# An antibody Fv against a ParE toxin

The target was the ParE toxin of a type II toxin-antitoxin system, parDE, from an uncultured archaeon.

Target sequence: MVNFEVLIDEDAQKFLDNLPEKNQENVRSKLMLLEEDPFPGPGGNKELLNPKQKKLYRLHISRNYTAFYHIFSEEKTVRILWLGHIGQAHNLYGRFKN

Starting Fv: VH: QVQLQESGPGLVAPSQSLSITCTVSGFSLTDYAVNWVRQPPGKGLEWLGMIFDDGITDYNSALKSRLSISKDNSKSQVFLKMNSLHTDDTARYYCARLYDGKGLYWGQGTTLTVSS VL: DIVLTQSPASLSASVGETVTITCRASGNIGKDLAWYQQKQGKSPQLLVYYADNLADGVPSRFSGSGSGTQYSLKINSLQPEDFGSYYCQHLFIVPLTFGGGTKLEIK

The predicted pose of the binder on its target:
């Protein structure tokens, strides 16, 4: 039984839908791993970026993608706020600084 | 086995244009992003830009007006084009594969000299 | 743009010594930091990724550390083949900039 439900926000879903089908399958499989464990661990592909405010997490996904997400522990929900290429999350970086 | 090989003109006059080709093997350009980096003689590394698996590009903002990166997936080639060359553009130019946000795997580089 | 300030710019050390090179980022980069070694006349090669993970085939005398804006590369028991230049790079937000480099010379 999975511990978390992963919900993908509309803009992240649009990015995913525009990828080639092979790449979509790979990204979905990596996002599914968040259902069992959305927290940082060994290897460093998941990281907590802003521990002082509403916590924002980063997942590096194979090849050259990155997801940013929130964890809602009481609701057992992971919400994917942004999905895109590594280095392209300029708007979220501004929120991370705050 | 992953390999990247750069080839270019070697010597170019100022105000002319540069075109460097990166030929890759051991991976598909539809799977990985490729970066361009240069190193002037005796100086550090300067990131120029990149092209992603789906063809989206990003550039160094200081050079953006003069740079163009493109690729031909079927030929396993990535192209760097730079216009309006200056002598300050003299450098070794590298292409490099990005993997998983971990870092770059580099080609051998090719030297460009911009001189009258 | 995120600026990486690397120090020292140059360093001389003897075989067997331990050296530390630092890389300071102008903003939090979430451990998206790589270290490269460049031997004279050669291409850079990846040493460390995600700030503290050793790349395959890199000797265990190399180690990376840090988080947020402060990062370090440590070389224990320096060997003759370790001389050359070292660079940090962040991979957090484009442009994916490099530090200014550290030239390591063996006495």
């Amino acid at each position: 039984m999975v511990n978390f439900e992963v919900l993908i926000d509309e803009d992240a879903q649009k990015f995913l839908d525009n990828l080639p089908e092979k790449n979509q399958e790979n990204v979905r499989s990596k996002l599914m791993l968040l259902e069992e464990d959305p927290f940082p661990g060994p290897g460093g592909n998941k990281e907590l970026l802003n521990p002082k405010q509403k916590k924002l997490y980063r997942l590096h996904i194979s090849r050259n993608y990155t997801a940013f997400y929130h964890i809602f522990s009481e609701e057992k929900t992971v919400r994917i706020l942004w999905l895109g290429h590594i280095g392209q999350a300029h708007n979220l970086y501004g929120r991370f600084k705050n | 086995q992953v390999q990247l090989q750069e080839s270019g003109p070697g010597l170019v006059a100022p105000s002319q244009s540069l075109s460097i080709t990166c030929t890759v093997s051991g991976f598909s350009l539809t799977d990985y992003a490729v970066n361009w980096v240069r190193q002037p003689p005796g100086k550090g590394l300067e990131w120029l830009g990149m092209i992603f698996d789906d063809g989206i590009t990003d550039y160094n903002s200081a050079l953006k007006s003069r740079l163009s990166i493109s690729k031909d997936n079927s030929k396993s080639q990535v192209f760097l084009k730079m216009n309006s060359l200056h002598t300050d553009d003299t450098a070794r130019y590298y292409c490099a594969r990005l993997y998983d946000g971990k870092g770059l795997y580099w080609g051998q580089g090719t030297t460009l000299t911009v001189s009258s | 743009d995120i600026v990486l300030t690397q120090s020292p710019a140059s360093l001389s050390a003897s075989v067997g010594e331990t050296v530390t090179i630092t890389c300071r980022a102008s903003g939090n980069i979430g451990k998206d930091l790589a270290w490269y070694q460049q031997k004279q006349g050669k291409s850079p090669q990846l040493l460390v990724y995600y700030a503290d993970n050793l790349a395959d085939g890199v000797p265990s005398r190399f180690s990376g550390s840090g988080s947020g804006t402060q990062y370090s590369l440590k070389i224990n028991s320096l060997q003759p083949e370790d001389f050359g230049s070292y660079y940090c790079q962040h991979l957090f937000i484009v442009p994916l900039t490099f530090g200014g480099g550290t030239k390591l010379e063996i006495k």

All structures and changes in binding described here were computational predictions, untested by measurement. Numbering runs sequentially along each chain rather than by an antibody scheme. Binder residues carry VH or VL; unprefixed residues belong to the target.

The starting design gripped the target with both chains. VH CDR-H2 lay against H85 and Q88, while CDR-H1 and CDR-H3 met R63. VL CDR-L1 faced the strand residues E47, R58 and H60, and CDR-L3 covered the stretch from G87 to Y93. Each trial edited the best design so far, called the template.

## Contacts around R58, N64 and Q88

Trial 1 combined VH Y32A with VL D32N. The tyrosine had only grazed N64, while the aspartate had formed a salt bridge with R58 and a hydrogen bond to H60. The variant ranked better and became the template. VL N32 hydrogen-bonded to both R58 and H60, and the VH G101 backbone gained a bond to N64, though VH D53 lost its bond to H85. Removing the ring may have let CDR-H3 settle, but neither edit was tested alone.

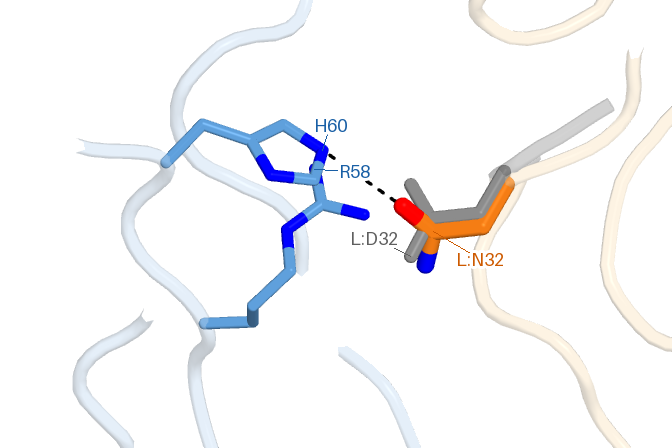
VL D32N beside R58 and H60, with the old side chain gray, the new one orange and target residues blue. Dashes in these pictures mark polar contacts in a single prediction; the description keeps to bonds found in a majority of the models.

Trial 2 made VH D58E and VL I93Y, changing a hydrogen-bond partner of Q88 and a side chain resting against A89, H90 and Y93. Predicted binding was weaker. The glutamate kept the Q88 bond, but the new tyrosine touched G87 and H90 and gave up A89 and Y93. VL I2 also lost Y93, so the larger ring may have disturbed the fit along this helix.

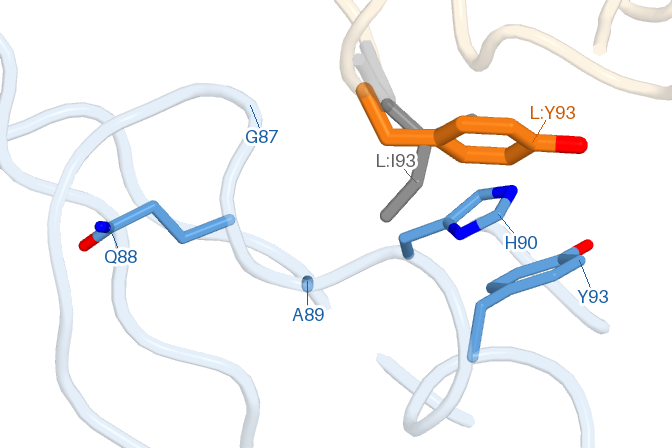
VL I93Y with target residues G87 to H90 and Y93.

Trial 3 introduced VH G101Y and VL N28Y. The glycine's backbone had bonded to N64, and the asparagine to the backbone of L49. This design scored far below the template. Both rings found partners, VH Y101 against H60, N64 and I86, and VL Y28 against L49 and F96. However, the bonds from VH D100 to the R63 backbone and from the VL G30 backbone to R58 disappeared. The added bulk perhaps displaced well-seated loops.

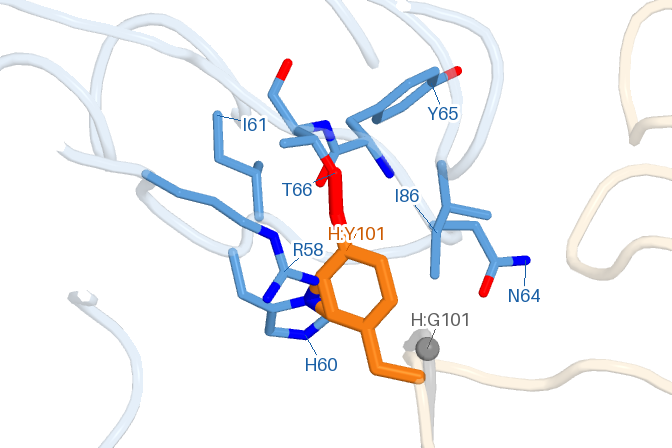
VH G101Y among target residues including H60, N64, Y65 and I86.

## The H85 patch and the loop at N64

Trial 4 tested VH F52R alone, replacing a ring that lay against H85 and Q88. By the model, the variant was far less likely to bind, and it could not be placed reliably on the target. A flexible, charged arginine was probably a poor substitute for a flat, nonpolar surface.

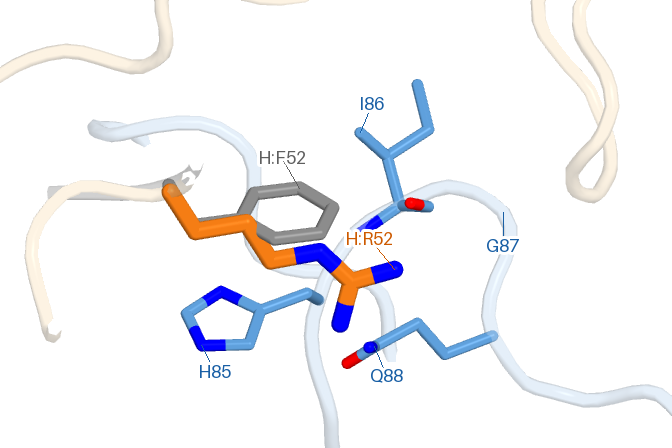
VH F52R near H85 to Q88, overlaid on the template's pose.

Trial 5 brought together VH L98I, VH D100H and VL N53R. The leucine had touched N64 and bonded to it through its backbone, the aspartate had engaged S62, R63 and N64, and the asparagine had just brushed G43. The design ranked far worse, with no dependable binding geometry. Changing CDR-H3 could have upset its backbone bonds, although the arginine could also have been responsible.

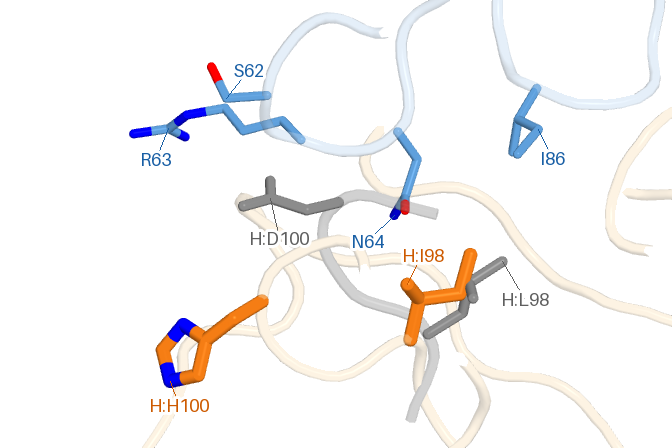
VH D100H and L98I near S62, R63, N64 and I86, overlaid on the template's pose.

Trial 6 paired VH L98I, again at N64, with VL Y50R and VL F92L. The tyrosine had covered G44 and H60, and the phenylalanine had sat among L49, F68, Y93 and F96. Predicted binding was much weaker, and the placement was uncertain. One plausible cause was the new positive charge facing the strand that carries R58 and H60.

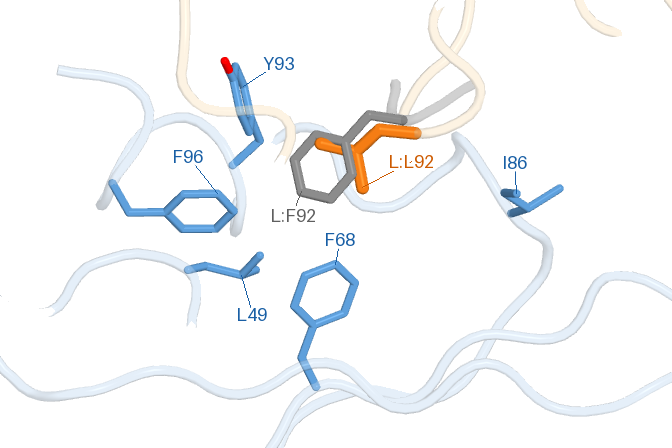
VL F92L near L49, F68, I86, Y93 and F96, overlaid on the template's pose.

Trial 7 made VH D54L, VH L98Q and VL G30K. The aspartate had hydrogen-bonded to H85, while the backbones of the leucine and glycine had bonded to N64 and R58, respectively. The result scored far below the template and yielded no trustworthy complex. A leucine side chain cannot hydrogen-bond to H85, and lysine may have been repelled by R58.

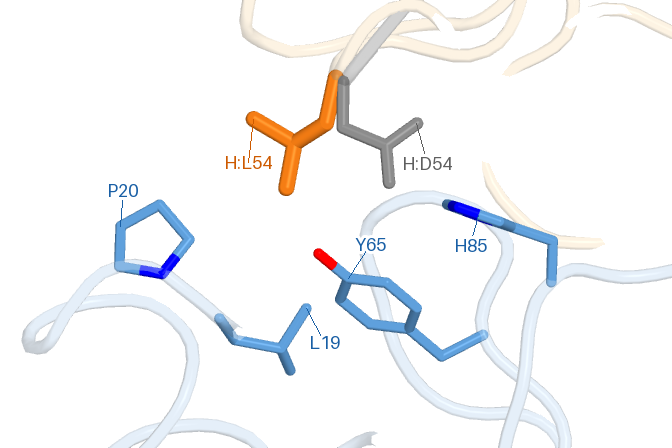
VH D54L near L19, P20, Y65 and H85, overlaid on the template's pose.

In trial 8, VH F52R at H85 and Q88 was joined by VL I93T, at the contact with A89, H90 and Y93. The model judged binding far less likely and left the orientation unresolved. Since VH F52R had done the same alone, little could be learned about the threonine.

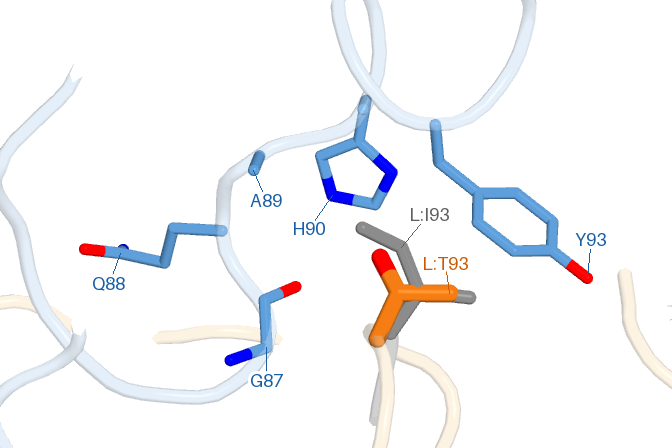
VL I93T near G87 to H90 and Y93, overlaid on the template's pose.

Trial 9 combined VH D53Y, VL G27A and VL G30D. The aspartate had bonded to Y65, VL G27 had skimmed Y93, and the VL G30 backbone had bonded to R58. It ranked far worse, without a credible docked structure. The tyrosine may have crowded a polar site, or CDR-L1 may have needed backbone angles that glycine adopts most easily.

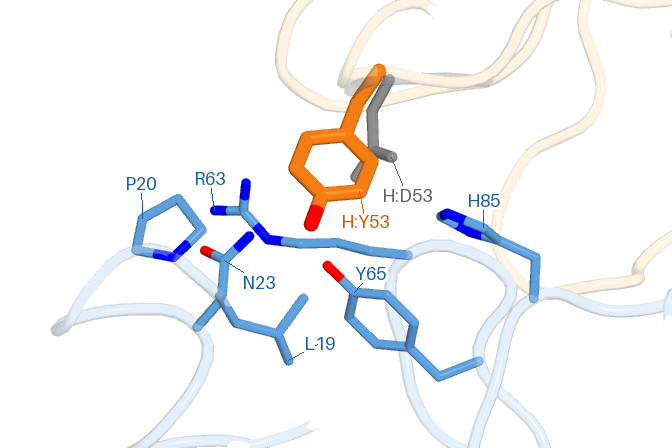
VH D53Y near target residues including N23, Y65 and H85, overlaid on the template's pose.

Trial 10 made VH F52R, L98I and D100S, altering the ring against H85 and Q88 and the CDR-H3 contacts with S62 to N64. Predicted binding fell steeply, and no position on the target was convincing. VH F52R could again account for this, leaving the other edits unjudged.

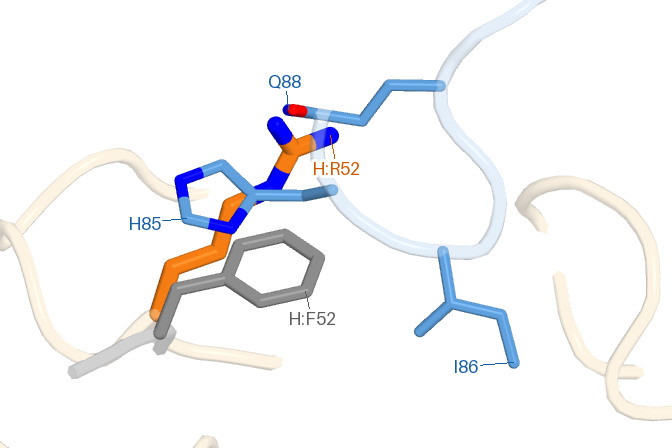
VH F52R near H85, I86 and Q88, overlaid on the template's pose.

## The R58–H60 strand and its neighbors

Trial 11 introduced VL N32Y and VL L91A. The asparagine had bonded to R58 and H60, and the leucine had made marginal contact with I86. The variant scored far below the template, and its contacts could not be assigned with confidence. Tyrosine was possibly too large for this polar site, though the alanine might also have loosened CDR-L3.

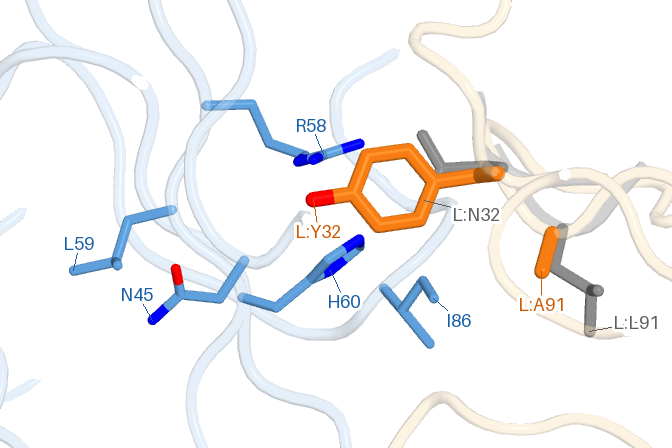
VL N32Y and L91A near N45, R58 to H60 and I86, overlaid on the template's pose.

Trial 12 replaced the glycine whose backbone bonded to N64, through VH G101P, and the one bordering Y93, through VL G27F. It ranked far worse, with no reliable arrangement of the complex. Proline restricts the backbone and lacks an amide hydrogen. Together with trial 3, this suggested that VH 101 needed a small, flexible residue, although both trials carried another edit.

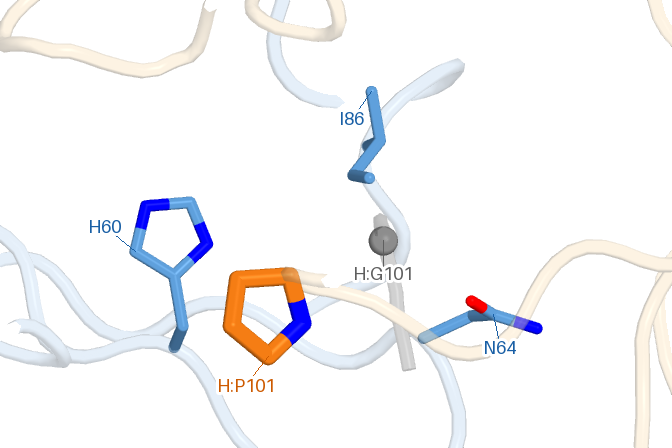
VH G101P with H60, N64 and I86.

Trial 13 changed only VL K31N, where the lysine had leaned against E47. Predicted binding was stronger, and this design became the template. The asparagine kept that contact and hydrogen-bonded to R58 and the G44 backbone, while its own backbone bonded to E47. The VL G30 bond to R58 was lost. A short, neutral amide apparently suited this mixed-charge surface better than a long cation.

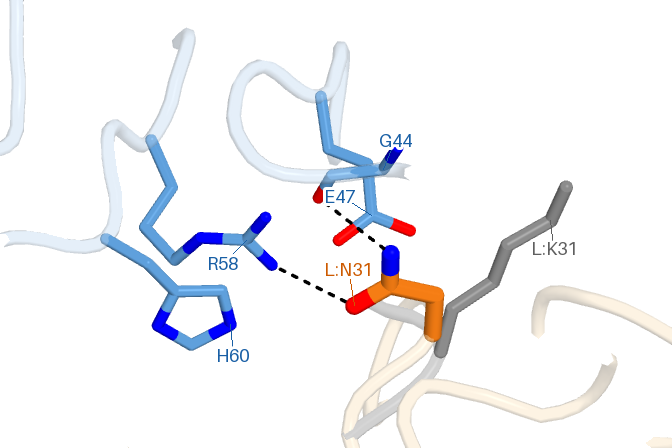
VL K31N with G44, E47, R58 and H60.

Trial 14 made VL N32D, F92I and V94L. The asparagine had by then bonded only to H60, the phenylalanine had touched L49, F68 and Y93, and the valine had rested on G87, sharing a backbone bond with it. The design scored above the template and replaced it. VL D32 restored the R58 salt bridge, despite lying near the like-charged E47. VL I92 met Y93 and F96, VL L94 preserved the G87 contacts, and VL N28 reached F96 and K97. These gains perhaps outweighed the lost bond from VH D58 to Q88, but no single edit could be credited.

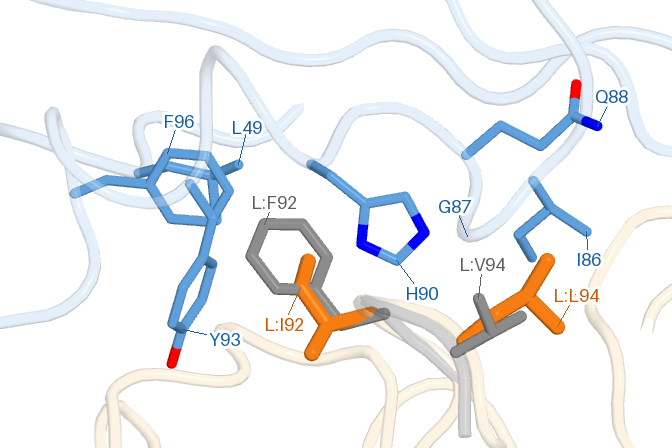
VL F92I and V94L among target residues including L49, G87, Y93 and F96.

Trial 15 tested VL Y50D. The tyrosine had lain against G44 and H60 and hydrogen-bonded to N45. By the model, this variant was less likely to bind, so the template stood. The aspartate made no lasting target contact, and VL N31 lost its bonds to G44, E47 and R58. The ring probably both covered the target and steadied the neighboring loop.

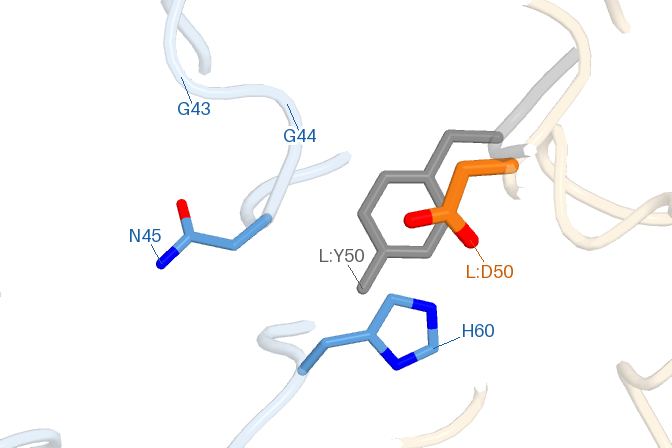
VL Y50D with G43, G44, N45 and H60.

## The interface as a whole

The best design came from trial 14. It ranked far better than the start and had a confidently predicted interface. It carried VH Y32A and VL K31N, F92I and V94L, with VL 32 back at its original aspartate.

Final Fv: VH: QVQLQESGPGLVAPSQSLSITCTVSGFSLTDAAVNWVRQPPGKGLEWLGMIFDDGITDYNSALKSRLSISKDNSKSQVFLKMNSLHTDDTARYYCARLYDGKGLYWGQGTTLTVSS VL: DIVLTQSPASLSASVGETVTITCRASGNIGNDLAWYQQKQGKSPQLLVYYADNLADGVPSRFSGSGSGTQYSLKINSLQPEDFGSYYCQHLIILPLTFGGGTKLEIK

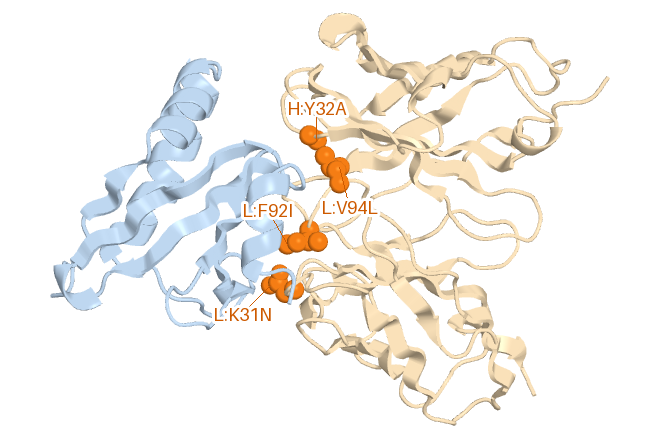
The final complex, with the target pale blue, the binder pale orange and side chains that differ from the start as orange spheres.

For this target, the predictions favored an aromatic ring at VH 52 against H85, another at VL 50 against G44 and H60, and asparagine at VL 31 facing E47 and R58. Single edits supported each of these choices.

Combined edits gave softer guidance. They favored aspartate or asparagine at VL 32 for R58 and H60, aspartates at VH 53 and 54 for Y65 and H85, and an intact VH L98, D100 and G101 along R63 and N64. Aliphatic side chains at VL 92 to 94 suited the surface from G87 to F96. The changes to avoid were trading either key ring for a charged residue and, less certainly, replacing the glycines at VH 101, VL 27 and VL 30 or putting bulky rings into small polar sites.